# Shaping a minibinder interface against ribosomal protein uS4

The starting design is an 80-residue minibinder that rests two helices and the edge of a strand against its target, the bacterial small ribosomal subunit protein uS4. Everything said here about structures and binding effects comes from computation and, however plausible, has not been measured.

Target sequence: MRYTGPKKKLCRREGVNLFGTEKYDLTKSNRTPLRSRKSSEYGIQLRKKQLAKRMFGLSEKQFASYFKKAQKSKAEGTTGEKMMQFLELRLDNVIYRANFARTRIQSRQFVSHAHFTLNGVKVDVPSILVKTGDVISLRDKLKESPLYKSLLEELEEFSKSNKGKVSACKWIEVDSKKLTITIKAIPSKEDFEQIIDIQRIVEFYSK

Starting binder sequence: GEEEVRESVEDLLRKLKTLANRFGAKMSLEVKIDEKGNIVFEVTVKVGGKTYTFKEKYSEDVVDELVEEIYVHLDDLENQ

From the binder's first helix, Lys15, Thr18 and Leu19 gather around target Val125. From its second helix, Val67 joins them, Tyr71 lies along target residues 127–129, and Glu65 and Glu68 meet the polar surface around target Gln62. Binder Glu56, on the third strand, and Glu69 form salt bridges with target Lys61, while binder Asp76 pairs with target Lys69.

Each step mutates the binder and is compared with the reference, the best design up to that point.

## The target segment from Val123 to Leu129

Step 1 makes Glu56→Asp/Tyr71→His, and the modelled interface deteriorates sharply. Asp56 keeps its charge but loses the salt bridge to target Lys61, probably for lack of reach. Tyr71 lay against target Ser127, Ile128 and Leu129 and hydrogen-bonded to the Leu129 backbone. The smaller histidine hydrogen-bonds to Ser127 and still touches Ile128, but gives up Leu129. Binder Glu65 also stops packing against target Gln62. Either mutation could be responsible, and neither is kept.

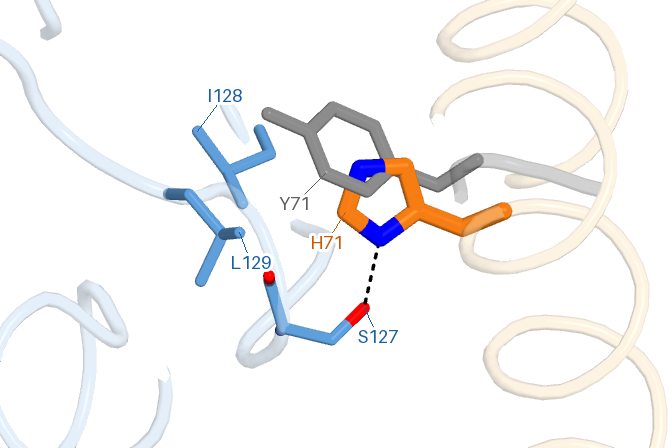
Tyr71→His beside target Ser127, Ile128 and Leu129, with the old side chain in gray, the new one in orange and target residues in blue. Here and below, any dashes link polar atoms that lie close in one sampled model; only those that persist from model to model count as bonds in the text.

Step 2, Tyr71→Arg/Asp75→Val, is predicted to impair binding severely. The binder can no longer be placed reliably, so its new contacts are unknown. Arginine puts a flexible, charged chain where a ring covered hydrophobic residues, and valine removes an acid at the fringe of target Lys69 and Leu129. The ring is a plausible loss, though it is not tested alone. The reference stays.

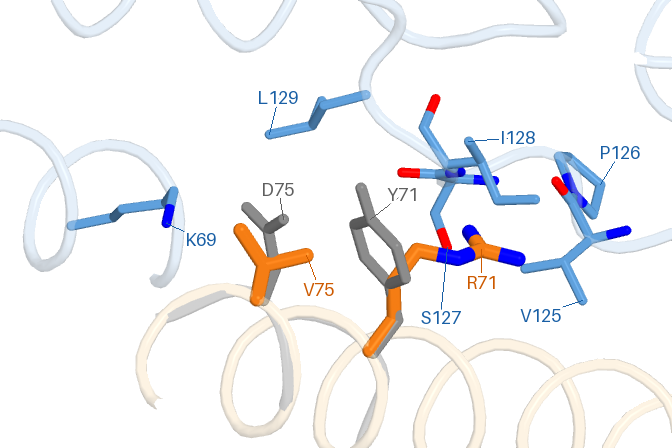
Tyr71→Arg/Asp75→Val laid onto the earlier design's pose, near target Lys69 and Val125 through Leu129.

In step 3, Thr18→Ala is expected to hurt greatly, and it is discarded. Again the binding arrangement becomes uncertain, this time from a single mutation. Threonine hydrogen-bonds to target Asp124 and packs against Val125. Its hydroxyl and methyl groups appear well matched to these polar and nonpolar neighbors, whereas alanine offers no hydroxyl and less bulk.

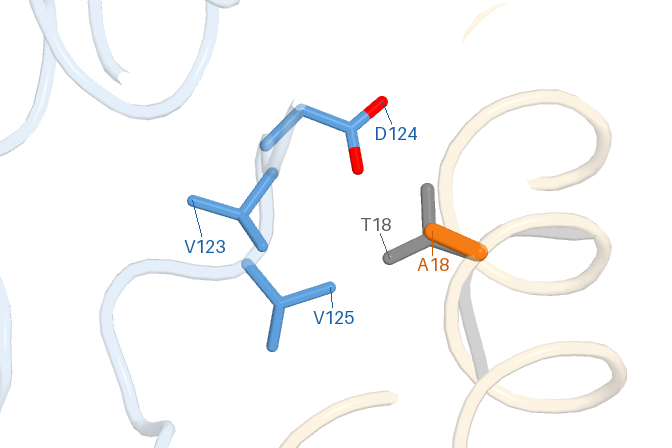
Thr18→Ala laid onto the earlier design's pose, beside target Val123, Asp124 and Val125.

With Asp64→Thr/Val67→Glu in step 4, predicted binding is much weaker and no dependable placement emerges. Asp64 only grazed target Gln62 and Arg108, while Val67 sat against target Val125. Pressing a carboxylate into that hydrophobic contact would cost it its surrounding water, a likely penalty, although the threonine may also contribute. The starting design remains the reference.

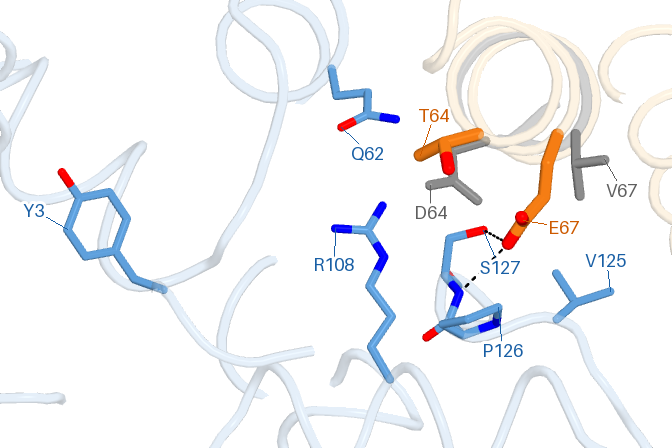
Asp64→Thr/Val67→Glu among target Gln62, Arg108 and Val125 through Ser127.

## The margins of the two helices

Step 5 introduces Glu7→Asp, and the modelled interface improves. Neither side chain makes a lasting contact with the target from this position on the first helix. Elsewhere, binder Glu65 gains packing against target Ser59, but the contacts do not really explain the result. This variant becomes the reference.

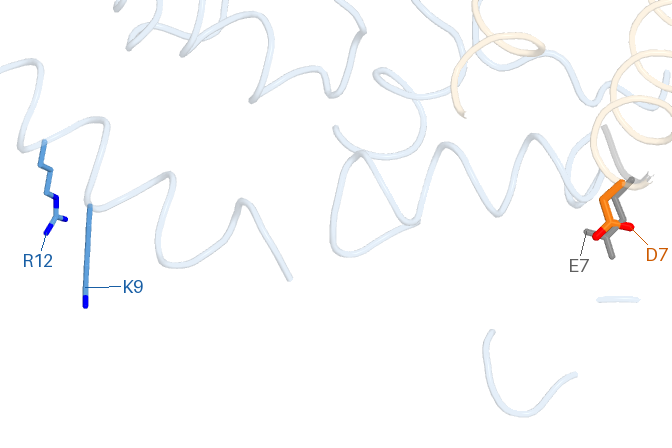
Glu7→Asp with target Lys9 and Arg12.

Step 6, Asp61→Asn/Asp64→Gln, is predicted to be strongly deleterious. In the new reference, binder Asp61 rests against target Ser59, and Asp64 packs against target Arg108 and forms a salt bridge with it. With both acids turned into neutral amides, the binder's position is unresolved. Losing negative charge near a basic surface may matter, but the effect cannot be assigned to either site. Both aspartates stay.

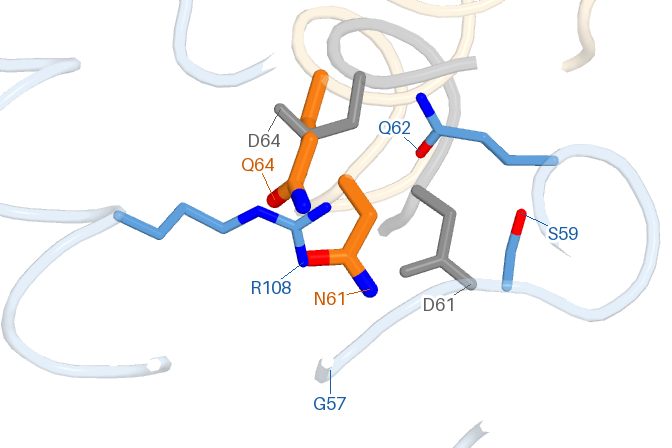
Asp61→Asn/Asp64→Gln near target Ser59, Gln62 and Arg108.

Arg22→Phe, in step 7, makes predicted binding far weaker. On the first helix, the phenyl ring merely brushes target Leu118 and Ile128, as the arginine did. Binder Asp75 gains a salt bridge to target Lys69, but binder Asp61 and Glu65 lose packing against target Ser59, and Glu65 also against Gln62. The binder may be sitting differently, with no firm hydrophobic contact in return. The mutation is dropped.

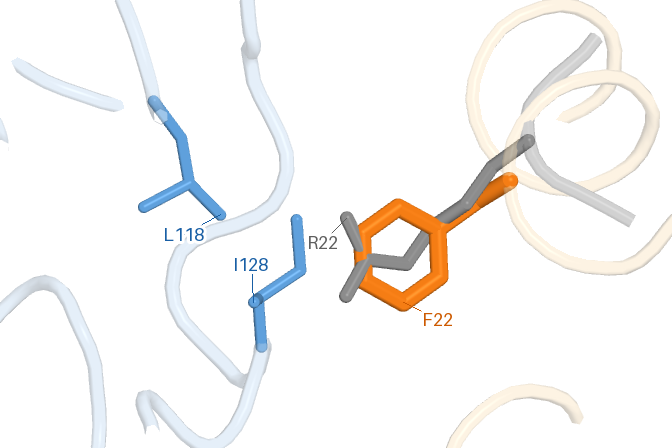
Arg22→Phe beside target Leu118 and Ile128.

## The surface around target Gln62 and Arg108

Step 8 combines Glu65→Val/Glu68→Phe and is predicted to be beneficial. Binder Glu68 had hydrogen bonds to target Gln62 and Tyr66 and a salt bridge to Arg90. Phenylalanine gives these up and spreads over target Gln62, Ser65, Tyr66 and Ser127. Val65 trades the glutamate's contacts with target Ser59 and Gln62 for packing against Lys61. Polar residues also have surfaces that a ring can cover, and this may repay the lost bonds, though the two mutations share the result. Both enter the reference.

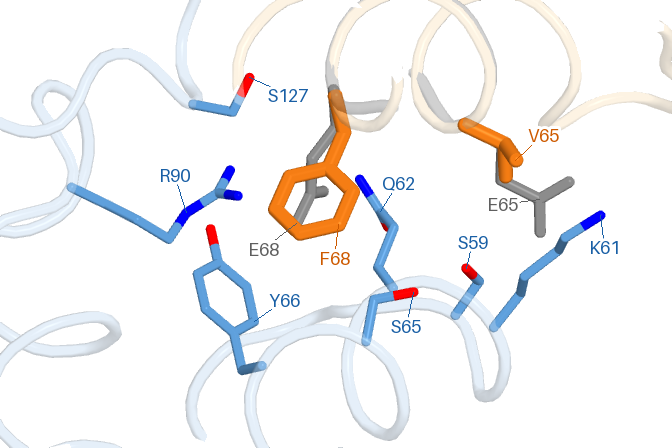
Glu65→Val/Glu68→Phe against target Ser59, Lys61, Gln62, Ser65, Tyr66, Arg90 and Ser127.

For step 9, Asp64→Phe/Val72→Ile, the modelled interface deteriorates. Asp64 is only loosely engaged in this reference, and its replacement packs against target Arg108, Ser112 and Pro126. Binder Lys15 gains a hydrogen bond to the target Ser112 backbone, and Arg22 settles against target Ile128. Ile72, however, only skims target Tyr66 and Lys69, where valine packed against Lys69. Added contacts do not ensure a better prediction, and these leave the decline largely unexplained. The pair is set aside.

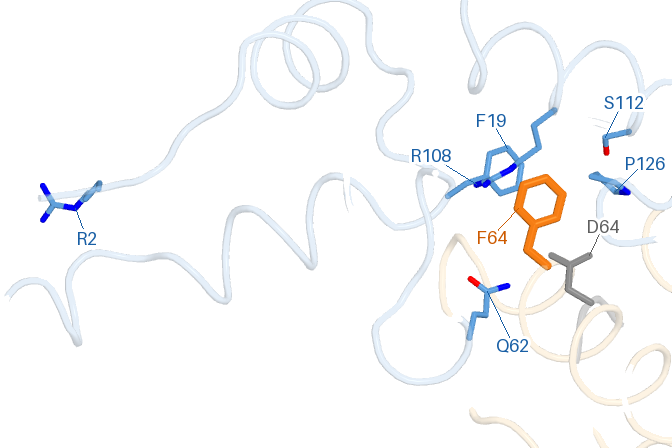
Asp64→Phe near target Gln62, Arg108, Ser112 and Pro126.

Step 10, Arg22→Lys/Asp64→Gly, is expected to hurt badly and is not retained. Lys22 makes only glancing contact with target Ile128, and Gly64 hydrogen-bonds to target Gln62 through its backbone. Binder Lys15 loses a hydrogen bond to target Ser112, and Phe68 comes away from target Ser127. Glycine tends to loosen helices, which could disturb the second helix, but the lysine's share is unknown.

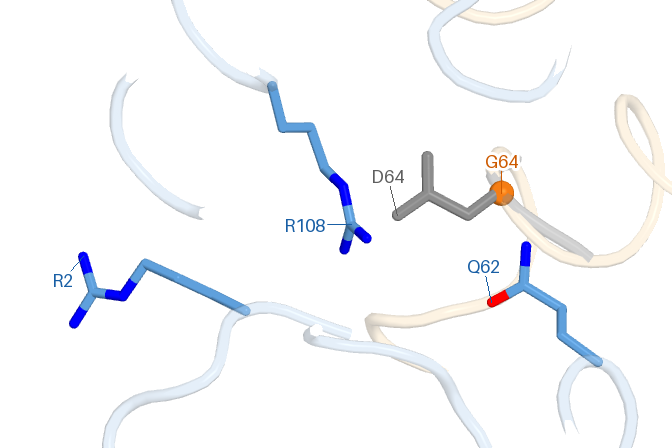
Asp64→Gly with target Arg2, Gln62 and Arg108.

In step 11, Arg22→Tyr/Val65→Glu is predicted to improve binding. Tyr22 packs against target Ile128, which arginine scarcely reached. The restored Glu65 leaves target Lys61 and hydrogen-bonds to Ser59 and Gln62. Binder Thr18 now also touches target Val123, Asp64 hydrogen-bonds to target Gln62, and Asp75 pairs with target Lys69, although Phe68 loses target Ser127.

Given the result with phenylalanine at 22, a ring alone is evidently insufficient there. The tyrosine hydroxyl, the changed background or the return of Glu65 could each make the difference. Both mutations pass into the reference, alongside Asp7 and Phe68.

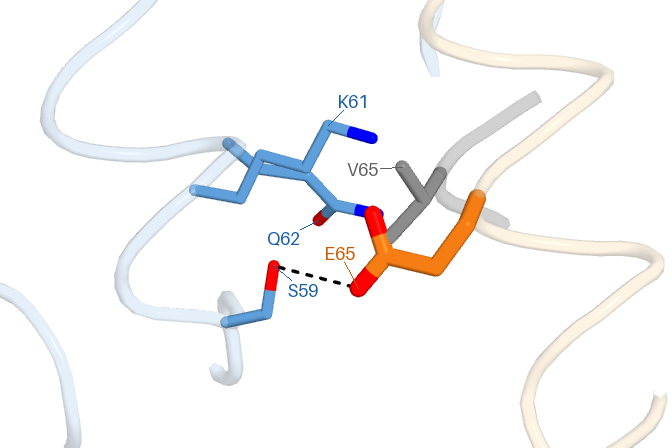
Val65→Glu beside target Ser59, Lys61 and Gln62.

## Along the second helix, between target Ser59 and Lys131

Step 12, Tyr71→Phe/Val72→Tyr, is predicted to be neutral, so the reference stands. Phe71 still covers target Ile128 and Leu129 but loses Ser127 and the hydrogen bond to the Leu129 backbone. Tyr72 packs against target Ser65 and Lys69, which valine hardly touched, and hydrogen-bonds to the Ser65 backbone. A gain may offset a loss. Set beside the histidine and arginine variants, this suggests that a large, mostly nonpolar ring matters more at 71 than its hydroxyl.

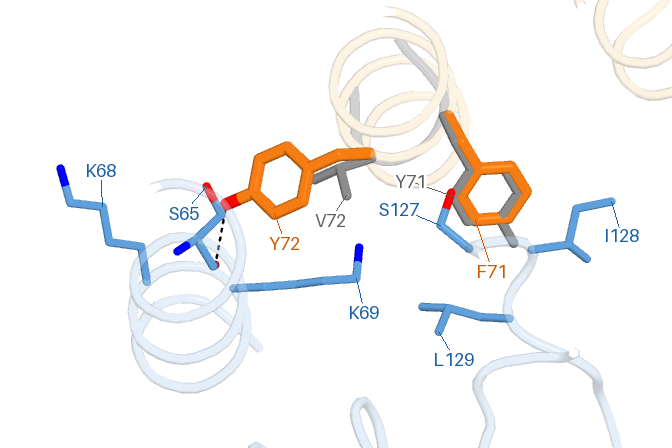
Tyr71→Phe/Val72→Tyr near target Ser65, Lys69, Ser127, Ile128 and Leu129.

Asp75→Asn/Gln80→Asn, in step 13, leaves predicted binding essentially unchanged and is not adopted. Asn75 replaces the salt bridge to target Lys69 with a hydrogen bond, and the terminal residue 80 has no persistent target contact in either form. A neutral polar partner seems adequate at 75, perhaps because binder Asp76 supplies charge nearby.

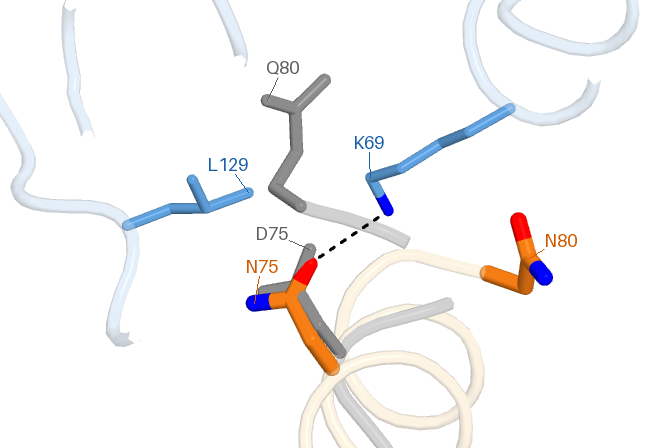
Asp75→Asn/Gln80→Asn with target Lys69 and Leu129.

Step 14 makes Glu65→Ile/Glu78→Lys, and predicted binding is weaker. Ile65 touches target Ser59 but cannot make the glutamate's hydrogen bonds to Ser59 and Gln62. Lys78 brings a positive charge close to target Lys131, where an acid had been faintly in contact. Binder Phe68 regains target Ser127, but Tyr71 loses it, Tyr22 leaves target Ile128, and Asp64 loses its hydrogen bond to target Gln62. Repulsion and lost bonds are both plausible causes, although step 8 shows that a nonpolar residue at 65 can be accommodated. The reference is unchanged.

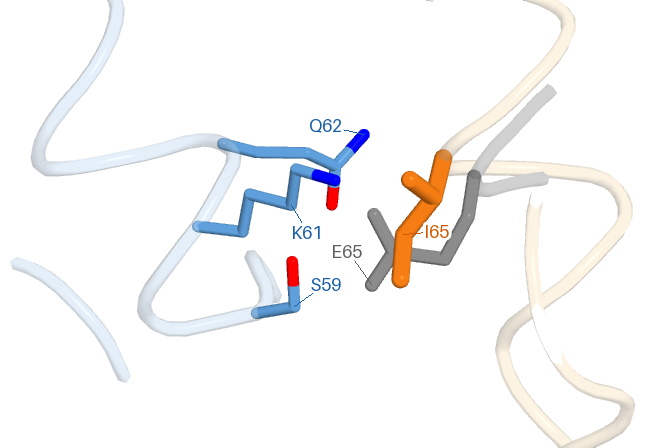
Glu65→Ile beside target Ser59, Lys61 and Gln62.

Step 15, Asp64→Tyr, is predicted to be neutral. Aspartate hydrogen-bonded to target Gln62 and formed a salt bridge with Arg108. Tyrosine bonds to Gln62 through its backbone and packs against Arg108, apparently an even exchange. The negative charge is therefore dispensable in this background, and the declines with threonine, glutamine, phenylalanine and glycine may owe something to their accompanying mutations. Asp64 is retained.

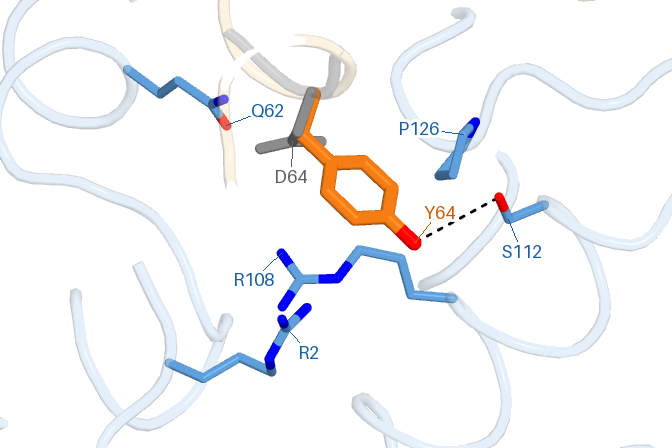
Asp64→Tyr among target Arg2, Gln62, Arg108, Ser112 and Pro126.

## The interface as a whole

The best design is the one from step 11, which differs from the start by Glu7→Asp/Arg22→Tyr/Glu68→Phe. Its predicted binding is much stronger than the starting design's, and its interface is modelled with confidence.

Final binder sequence: GEEEVRDSVEDLLRKLKTLANYFGAKMSLEVKIDEKGNIVFEVTVKVGGKTYTFKEKYSEDVVDELVFEIYVHLDDLENQ

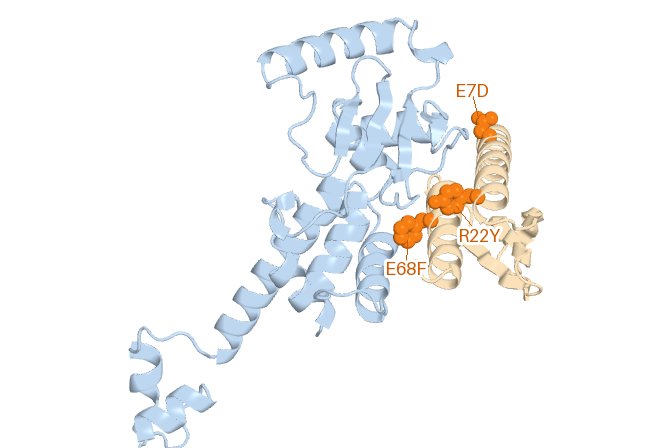
The final complex, with the target in pale blue, the binder in pale orange and the side chains that differ from the start as orange spheres.

The predictions favor a binder that covers the target's hydrophobic Val123–Leu129 stretch. Binder Lys15, Thr18, Leu19 and Val67 surround target Val125, and the clearest single-site evidence supports threonine at 18, where it also hydrogen-bonds to target Asp124. A large aromatic ring at 71 suits target Ile128 and Leu129. The best model also has Tyr22 on target Ile128 and Phe68 across target Gln62 and Tyr66, though each arrived with a second mutation.

Around this packing, the predictions favor polar and acidic partners: binder Glu65 for target Ser59 and Gln62, Glu56 and Glu69 for target Lys61, and Asp76 with aspartate or asparagine at 75 for target Lys69. Position 64 accepts aspartate or tyrosine against target Arg108, and Asp7 helps in the model for unclear reasons.

They argue against alanine at 18 and, in the background tested, phenylalanine at 22. More tentatively, since these were tried in pairs, they discourage histidine or arginine at 71, a charge at 67, glycine at 64, a shorter acid at 56, neutralizing 61 and 64 together, and a positive charge facing target Lys131.